# An antibody Fv against a Clostridiaceae acyl carrier protein

The target is an acyl carrier protein from a Clostridiaceae bacterium.

Target sequence: MKMPNQAKESIAKIVSGALAAVTGQSEDQFNEHTDLIRDLDMDSLALYELVIELEEHYHLQITDEDIDRIKTMGDIISFIGRKLDPGAK

Starting design: VH: EVQLVESGPGLVKPSETLSLTCTVSRFSISLQDWTWIRQPPGKGLEWIGGIDDLRDTTYSSWAKSRVTISVDTSKNQFSLKLSSVTAADTAVYYCARVLIRRDRRMFIINLWGQGTLVTVSS VL: DIQMTQSPSSLSASVGDRVTITCQSIKSISSNTLGWYQQKPGKAPKLLIYEASSLRSGVPSRFSGSGSGTDFTLTISSLQPEDFATYYCAGFDDDSLVLTFGQGTKVEIK

In silico complex, binder last:
Amino acid sequence: MKMPNQAKESIAKIVSGALAAVTGQSEDQFNEHTDLIRDLDMDSLALYELVIELEEHYHLQITDEDIDRIKTMGDIISFIGRKLDPGAK
Amino acid sequence: EVQLVESGPGLVKPSETLSLTCTVSRFSISLQDWTWIRQPPGKGLEWIGGIDDLRDTTYSSWAKSRVTISVDTSKNQFSLKLSSVTAADTAVYYCARVLIRRDRRMFIINLWGQGTLVTVSS
Amino acid sequence: DIQMTQSPSSLSASVGDRVTITCQSIKSISSNTLGWYQQKPGKAPKLLIYEASSLRSGVPSRFSGSGSGTDFTLTISSLQPEDFATYYCAGFDDDSLVLTFGQGTKVEIK
Repeated sequence: MKMPNQAKESIAKIVSGALAAVTGQSEDQFNEHTDLIRDLDMDSLALYELVIELEEHYHLQITDEDIDRIKTMGDIISFIGRKLDPGAK
Repeated sequence: EVQLVESGPGLVKPSETLSLTCTVSRFSISLQDWTWIRQPPGKGLEWIGGIDDLRDTTYSSWAKSRVTISVDTSKNQFSLKLSSVTAADTAVYYCARVLIRRDRRMFIINLWGQGTLVTVSS
Repeated sequence: DIQMTQSPSSLSASVGDRVTITCQSIKSISSNTLGWYQQKPGKAPKLLIYEASSLRSGVPSRFSGSGSGTDFTLTISSLQPEDFATYYCAGFDDDSLVLTFGQGTKVEIK
């Protein structure tokens, strides 16, 4: 399954909404470069909350090793995109 | 913003059934684990029981014979029924969300409702 | 169900004091399930410390947690007037799948 530009924008909307719900911060301030810890003050608990929501929405499994590699909102979007269309890389 | 809101009668007669509903906003109720906790006036917190994302329930030993926790996904709600109440069941009742990692080695209450007082009185 | 015993049940302290609250269980508790909660009068509890020692975001750094096994400690390094509250530990028993709260520790400011 290929990931067209519209599908990537849909991932960004879902991730942005999940980040807002977990952090209580406005989506207006998020972009692909937003650092989850430095910019959003997320602790490990907040990261697990986000992961659970994304796993359920996308029917994915996100390992602790995957979580360790995620630093920004863009990292999340790219990770989900690769999981949904692994042949496109 | 995620919110948990308890609702139900504030007054229940002895021997009847206490029935409460927790309405969950923002999140699907089937995504995480949910729990009920109570606090008698002037006393400490007391865990009642919980329900997981597979609908399996677990109860504290005192609650097991009198409590039923259930889920209604169409209304995004979960409920508490406590049968055969006495004055000792007068308390503030909280619904809450439990964060559990998939391996179940982390169990932390990460979000609480505001609480609702239920008085058991004639 | 496990028993969780907090000590002391209540205390009075001055602003600036170091406060230590202990939580002891009769059986070993995984640190990953041990949390500390603060409750102010008329309010729902809020999470301060999770996984025995991890500080929740937005909680002042004067709060810290430590311990493992059967003995856990919450420390407030320099008590502030807003720290007047009751504190609870809670742990999860992997065998019975039951969560248990300690009885609470009421902290009063002199």

The structures here are models, and every effect on binding is a prediction drawn from them. Numbering runs sequentially along each chain. Binder residues are marked VH or VL, and unmarked residues belong to the target. Each variant is built on and compared with the parent, the best design so far.

The starting Fv sits on a helix that mixes hydrophobic and acidic side chains. In CDR-H3, VH L99, R101 and M106 together cover L45, Y48 and I52. VH R97 forms a salt bridge with E49, and VH R101 forms one with D64. CDR-H1 rests against I52, E53 and E56, while VL Y50, R56 and S57 meet the stretch from D41 to L45.

## The acidic patch at D41, D43 and E49

VH Q32E with VL R56P yields a binder predicted to grip the target far less firmly than the parent. In the parent, VH Q32 lies against I52, and VL R56 pairs with both D43 and E49. The variant has no reliable pose, but adding an acid and removing a base plausibly both suit this acidic surface poorly.

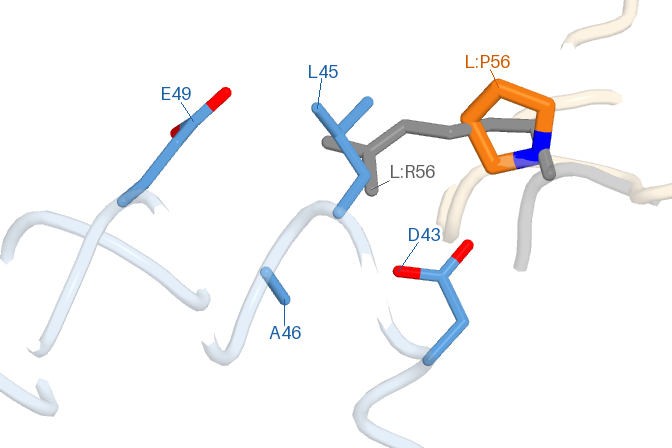
VL R56P beside target D43, L45, A46 and E49, with the old side chain gray, the new one orange and target residues blue. These views use one predicted model apiece and draw its polar contacts as dashes; some don't hold up in repeat predictions, and the text doesn't count them.

What VH L31Y/R97L/L99I does, basically, is reduce predicted binding. The original residues contact E56, E49 and the L45/Y48/I52 patch, respectively. Leucine at VH 97 cannot form a salt bridge, but with three mutations and no dependable pose, the cause stays open.

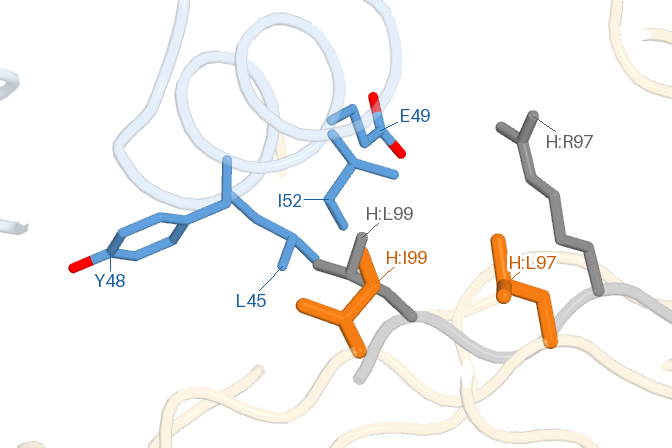
VH L99I and R97L near target L45, Y48, E49 and I52.

With VL S57D, predicted binding weakens sharply. The serine hydrogen-bonds to the backbone of D41 and D43, and the variant fails to dock convincingly. An aspartate here is probably repelled by those two acids.

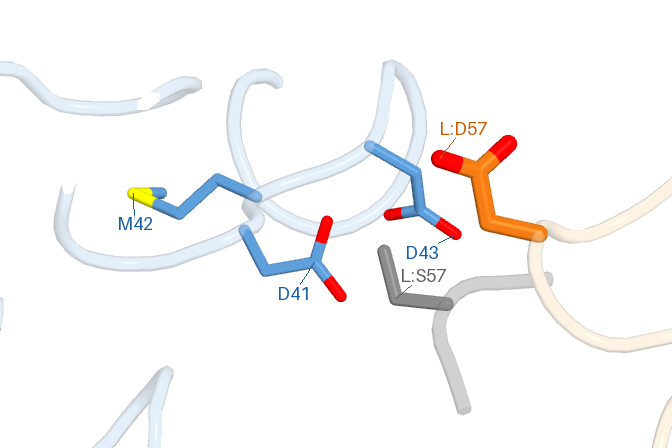
VL S57D beside target D41, M42 and D43.

Carrying VH R26H/R97K, the binder is expected to attach about as firmly as the parent. VH 26 is marginal to the interface with either side chain. The lysine only brushes E49, losing the salt bridge, while VH R104 gains one with D64 that may compensate. The starting design remains the parent.

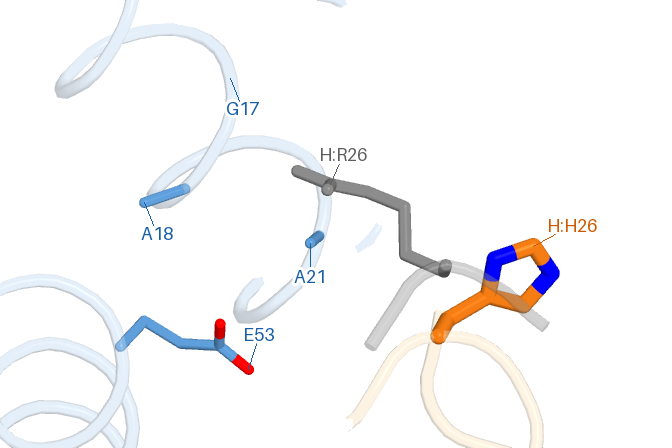
VH R26H near target G17, A18, A21 and E53.

## The surface around Y48 and its edges

VH R101W yields a binder predicted to grip more firmly. The arginine contacts Y48 and pairs with D64. Tryptophan keeps Y48, hydrogen-bonds to D64 and adds V51, I52 and I67. Its broad ring appears to bury enough hydrophobic surface to outweigh the lost salt bridge, and this variant becomes the parent.

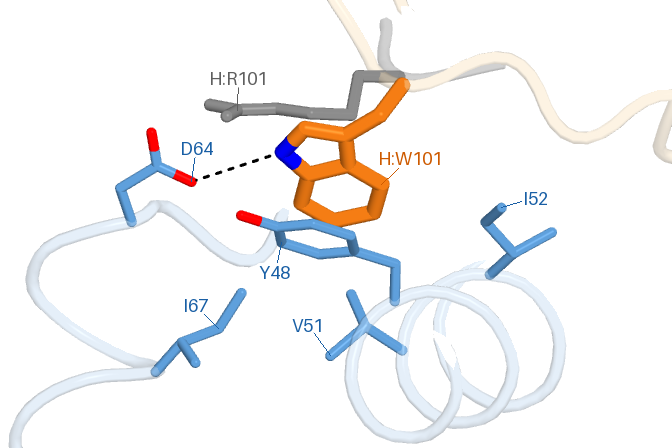
VH R101W among target Y48, V51, I52, D64 and I67.

VH L31G/L99I boosts predicted binding. At VH 31, a side-chain contact with E56 gives way to a backbone hydrogen bond. The isoleucine keeps L45, E49 and I52 but leaves Y48, and VL Y50 gains a hydrogen bond to S44. Glycine may let CDR-H1 settle more comfortably, though neither mutation is tested alone. Both are carried forward.

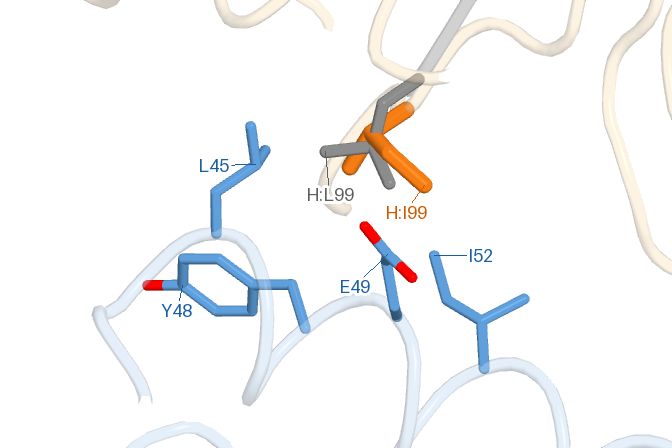
VH L99I with target L45, Y48, E49 and I52.

With VL L55N, predicted binding holds roughly steady. Both side chains only graze D43, so the change in polarity probably has little to act on. The parent keeps its leucine.

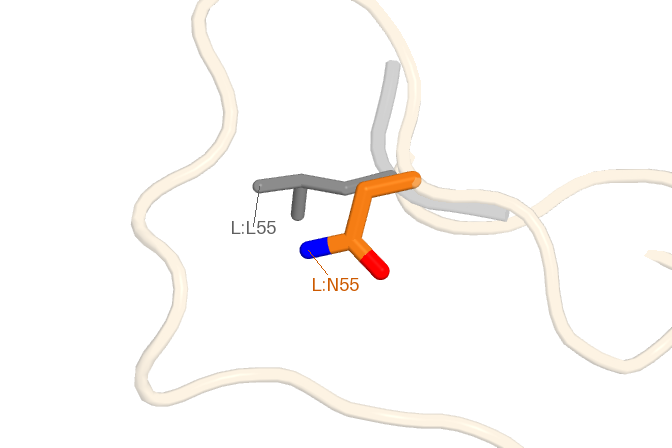
VL L55N, with no target residue near enough to draw.

Carrying VH I100M/D103E/F107Y, the binder is expected to attach more firmly. VH 100 still only skims I52, and VH 107 makes no lasting contact before or after. The longer glutamate reaches T63 and D64, which the aspartate does not, and hydrogen-bonds to the D64 backbone despite the nearby like charge. VH W101 also extends to E55 and I62. These contacts may explain the gain, but the credit belongs to the set, and all three enter the parent.

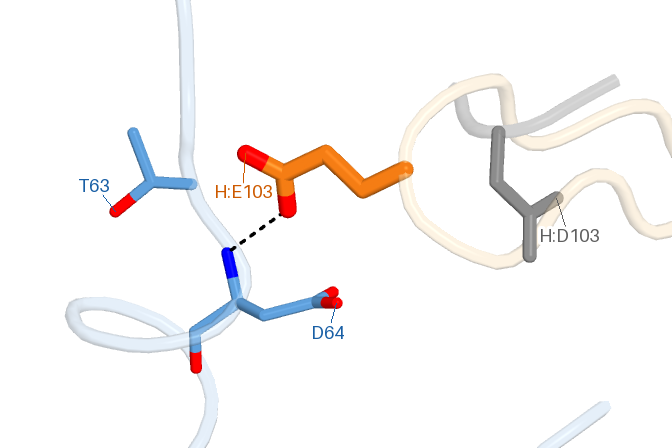
VH D103E beside target T63 and D64.

## The D43 to L45 stretch and the central helix

VH R102Y with VL Y50V yields a binder predicted to grip much less firmly. VH 102 loses only faint contacts with E55 and Q61. VL Y50 lies against D43 and L45 and hydrogen-bonds to S44, whereas valine retains only L45. VH contacts with G17, A18 and A21 also go. Losing the tyrosine's reach and hydroxyl is the likelier cause.

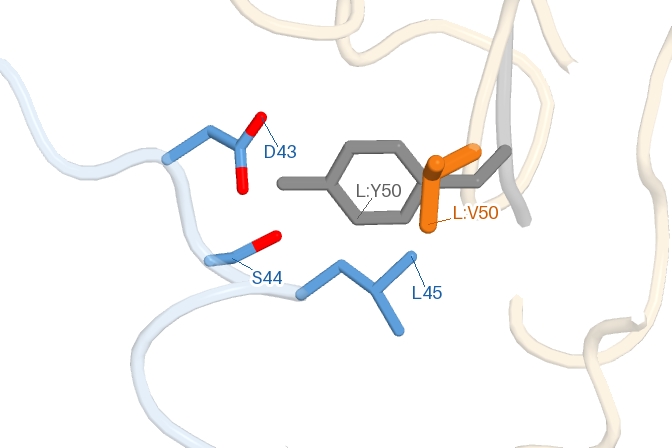
VL Y50V beside target D43, S44 and L45.

VH S30D/R104D with VL Y50T greatly reduces predicted binding and leaves no trustworthy pose. In the parent, VH S30 is near E56 and VH R104 rests on Y48. The variant brings two acids to an acidic face, and threonine is probably too short to replace VL Y50. Any of these could contribute.

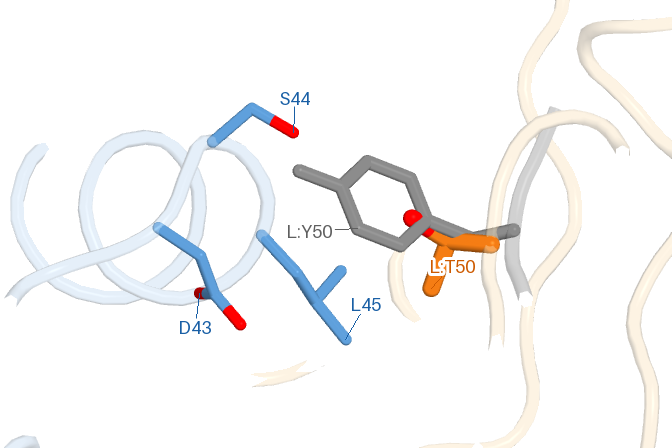
VL Y50T beside target D43, S44 and L45.

With VH R26L/I99K, predicted binding weakens severely, and the pose is uncertain. In this parent, VH R26 hydrogen-bonds to the G17 backbone and contacts A21, which leucine could only partly imitate. The lysine puts a charge where VH I99 meets L45 and I52, likely a poor fit even with E49 nearby.

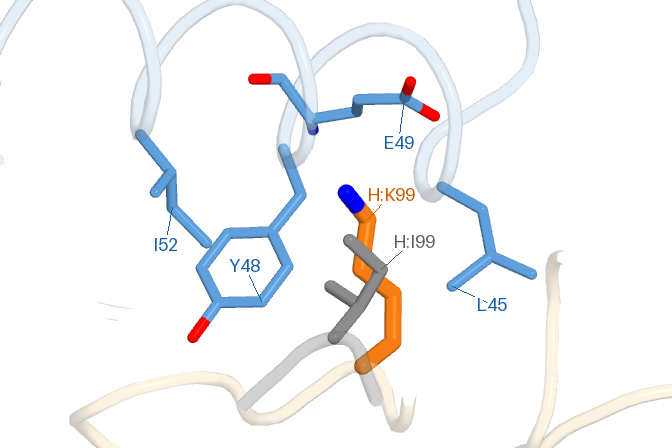
VH I99K with target L45, Y48, E49 and I52.

Carrying VH S28P/R102Y and VL R56S, the binder is expected to attach far less firmly. The two VH residues make only glancing contacts in the parent, whereas VL R56 lies against L45 and pairs with D43. Serine cannot supply that charge, and proline may distort CDR-H1, but no credible pose emerges to separate these explanations.

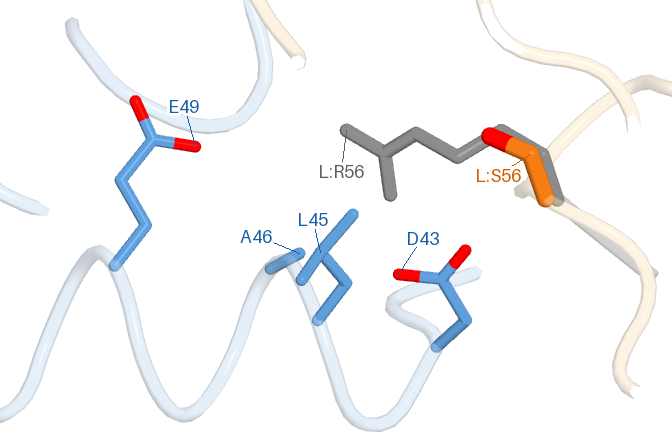
VL R56S near target D43, L45, A46 and E49, with the variant overlaid on the parent's pose.

## VH 101, CDR-H1 and CDR-L2

The reversion VH W101R yields a binder predicted to grip less firmly. Arginine keeps Y48, forms salt bridges with E55 and D64, and hydrogen-bonds to the I62 backbone. It gives up V51, I52 and I67, and CDR-H1 loses contacts with G17, A21 and V22. Even two salt bridges seem not to replace the ring's packing.

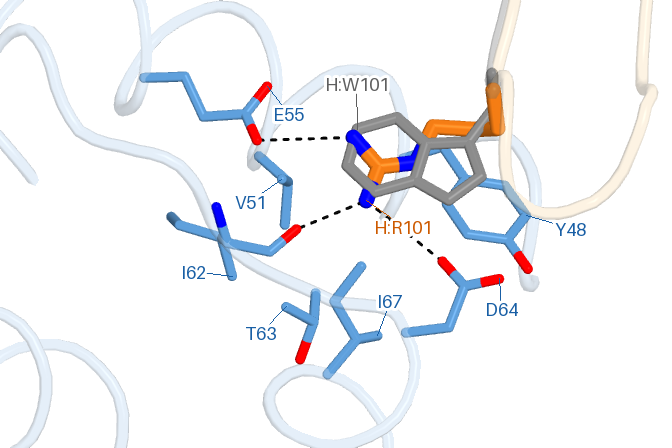
VH W101R among target Y48, V51, E55, I62, T63, D64 and I67.

What VH S28R with VL R56N does is cut predicted binding steeply. The new arginine, like the serine before it, stays peripheral, skimming E56 and H57. The asparagine loses the D43 salt bridge and most of the contact with L45, a likely cause. CDR-H1 also loses contacts with G17, A18 and A21, and new hydrogen bonds from VH S30 to E56 and VL Y50 to D43 apparently fall short of compensating.

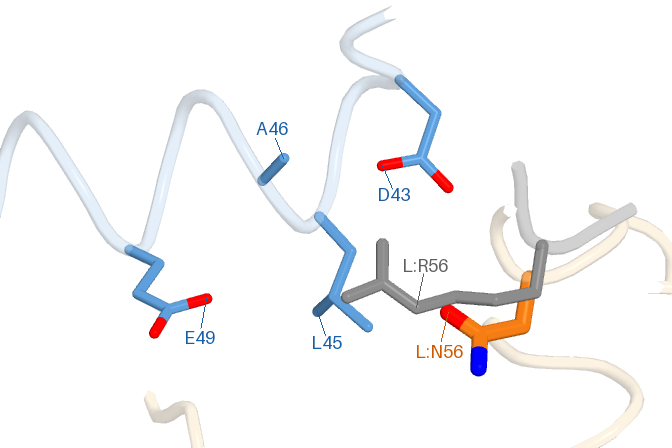
VL R56N near target D43, L45, A46 and E49.

With VH W101I, predicted binding weakens greatly. Of the tryptophan's partners, isoleucine keeps only Y48, and it cannot hydrogen-bond to D64. Hydrophobic character without reach appears insufficient.

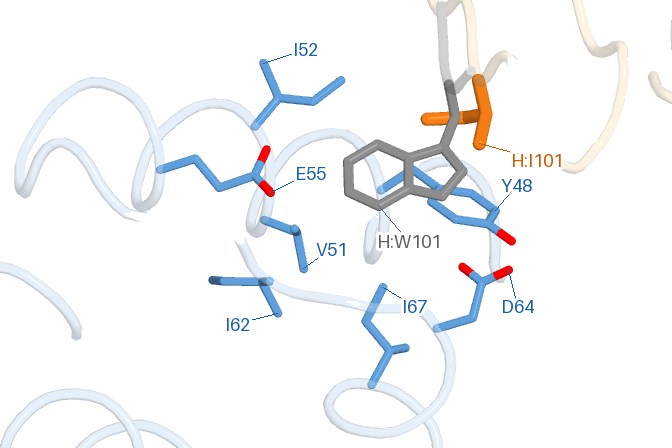
VH W101I among target Y48, V51, I52, E55, I62, D64 and I67.

Carrying VH W101H, the binder is expected to attach far less firmly. Histidine also keeps only Y48, and VH E103 loses its T63 contact and its bond to the D64 backbone. The small ring seems unable to span the site, which may explain why it and isoleucine suffer larger losses than the long arginine.

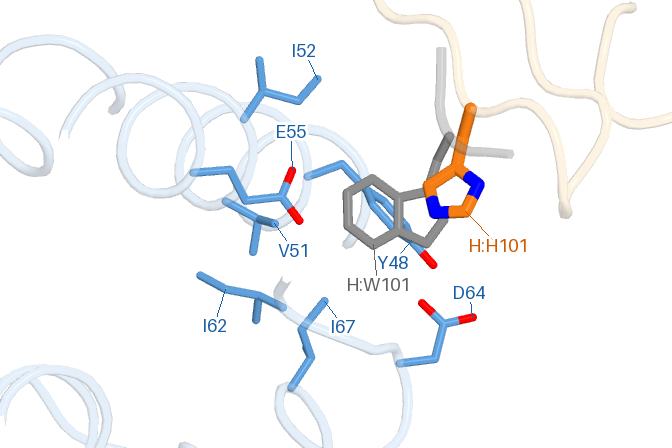
VH W101H among target Y48, V51, I52, E55, I62, D64 and I67.

VH R26Y/M100Y yields a binder predicted to grip about as firmly as the parent, which stays in place. VH Y26 keeps A21 but loses the G17 hydrogen bond, VH 100 still only brushes I52, and VH R104 gains contact with D64. This apparent tolerance at VH 26 points to I99K as the larger problem in VH R26L/I99K.

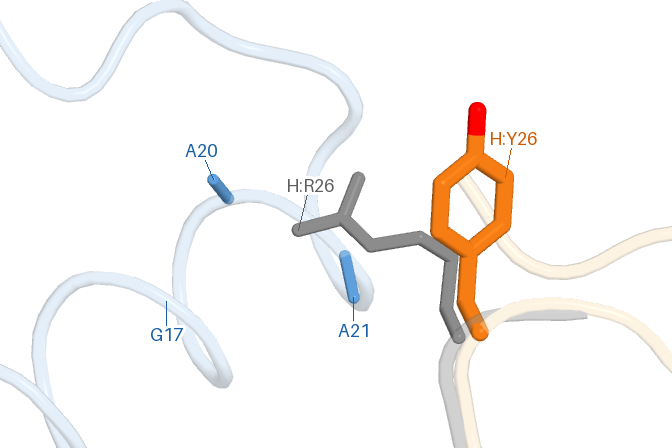
VH R26Y near target G17, A20 and A21.

VH S28K/G31L with VL R56H strongly reduces predicted binding. The lysine finds no stable partner, and the leucine rests on E56, which the glycine only grazes. Histidine loses the D43 salt bridge and scarcely reaches L45, while VH contacts with G17 and A21 disappear. Every replacement of VL R56 accompanies a large loss, which suggests it matters, although none is made alone.

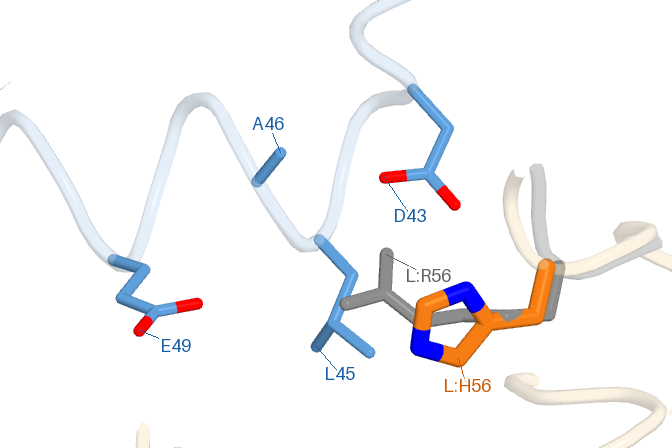
VL R56H near target D43, L45, A46 and E49.

## The whole interface

The best design carries VH L31G/L99I/I100M/R101W/D103E/F107Y with VL unchanged. It is predicted to bind far more firmly than the starting design, and its interface is modeled with confidence.

Final design: VH: EVQLVESGPGLVKPSETLSLTCTVSRFSISGQDWTWIRQPPGKGLEWIGGIDDLRDTTYSSWAKSRVTISVDTSKNQFSLKLSSVTAADTAVYYCARVIMWRERRMYIINLWGQGTLVTVSS VL: DIQMTQSPSSLSASVGDRVTITCQSIKSISSNTLGWYQQKPGKAPKLLIYEASSLRSGVPSRFSGSGSGTDFTLTISSLQPEDFATYYCAGFDDDSLVLTFGQGTKVEIK

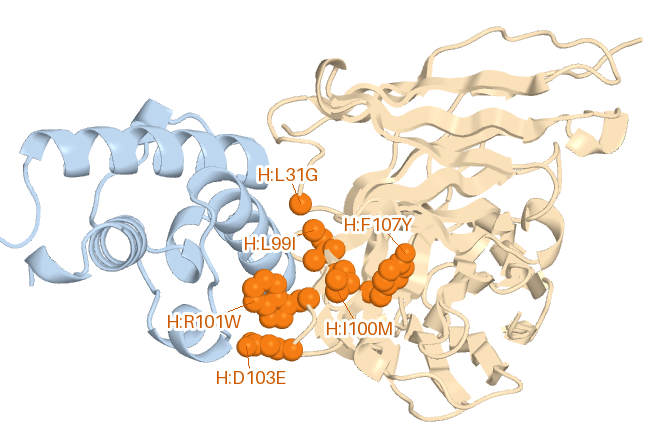
The final complex, with the target pale blue, the binder pale orange and side chains that differ from the start as orange spheres.

## What the target wants

The predictions favor a hydrophobic center over L45, Y48 and I52, supplied by VH I99, W101 and M106. The clearest preference is for tryptophan at VH 101, which reaches V51, I62 and I67 while hydrogen-bonding to D64. Arginine is a weaker substitute, and isoleucine and histidine are much weaker.

Around D41, D43 and S44, the models favor a hydrogen-bonding aromatic at VL 50, a long positive side chain at VL 56 and a small neutral polar residue at VL 57. Only the last is tested by a single mutation. VH R97 and N110 provide polar partners for E49, although a variant with lysine at VH 97 holds its own. VH 26, VH 100 and VL 55 appear more forgiving.

The changes to avoid are an acid facing D41 and D43, a shorter side chain at VH 101, and probably shortening VL 50 or VL 56 or placing a charge at VH 99. Acids are not ruled out everywhere on this acidic target, since the best design has VH E103 hydrogen-bonded to the D64 backbone.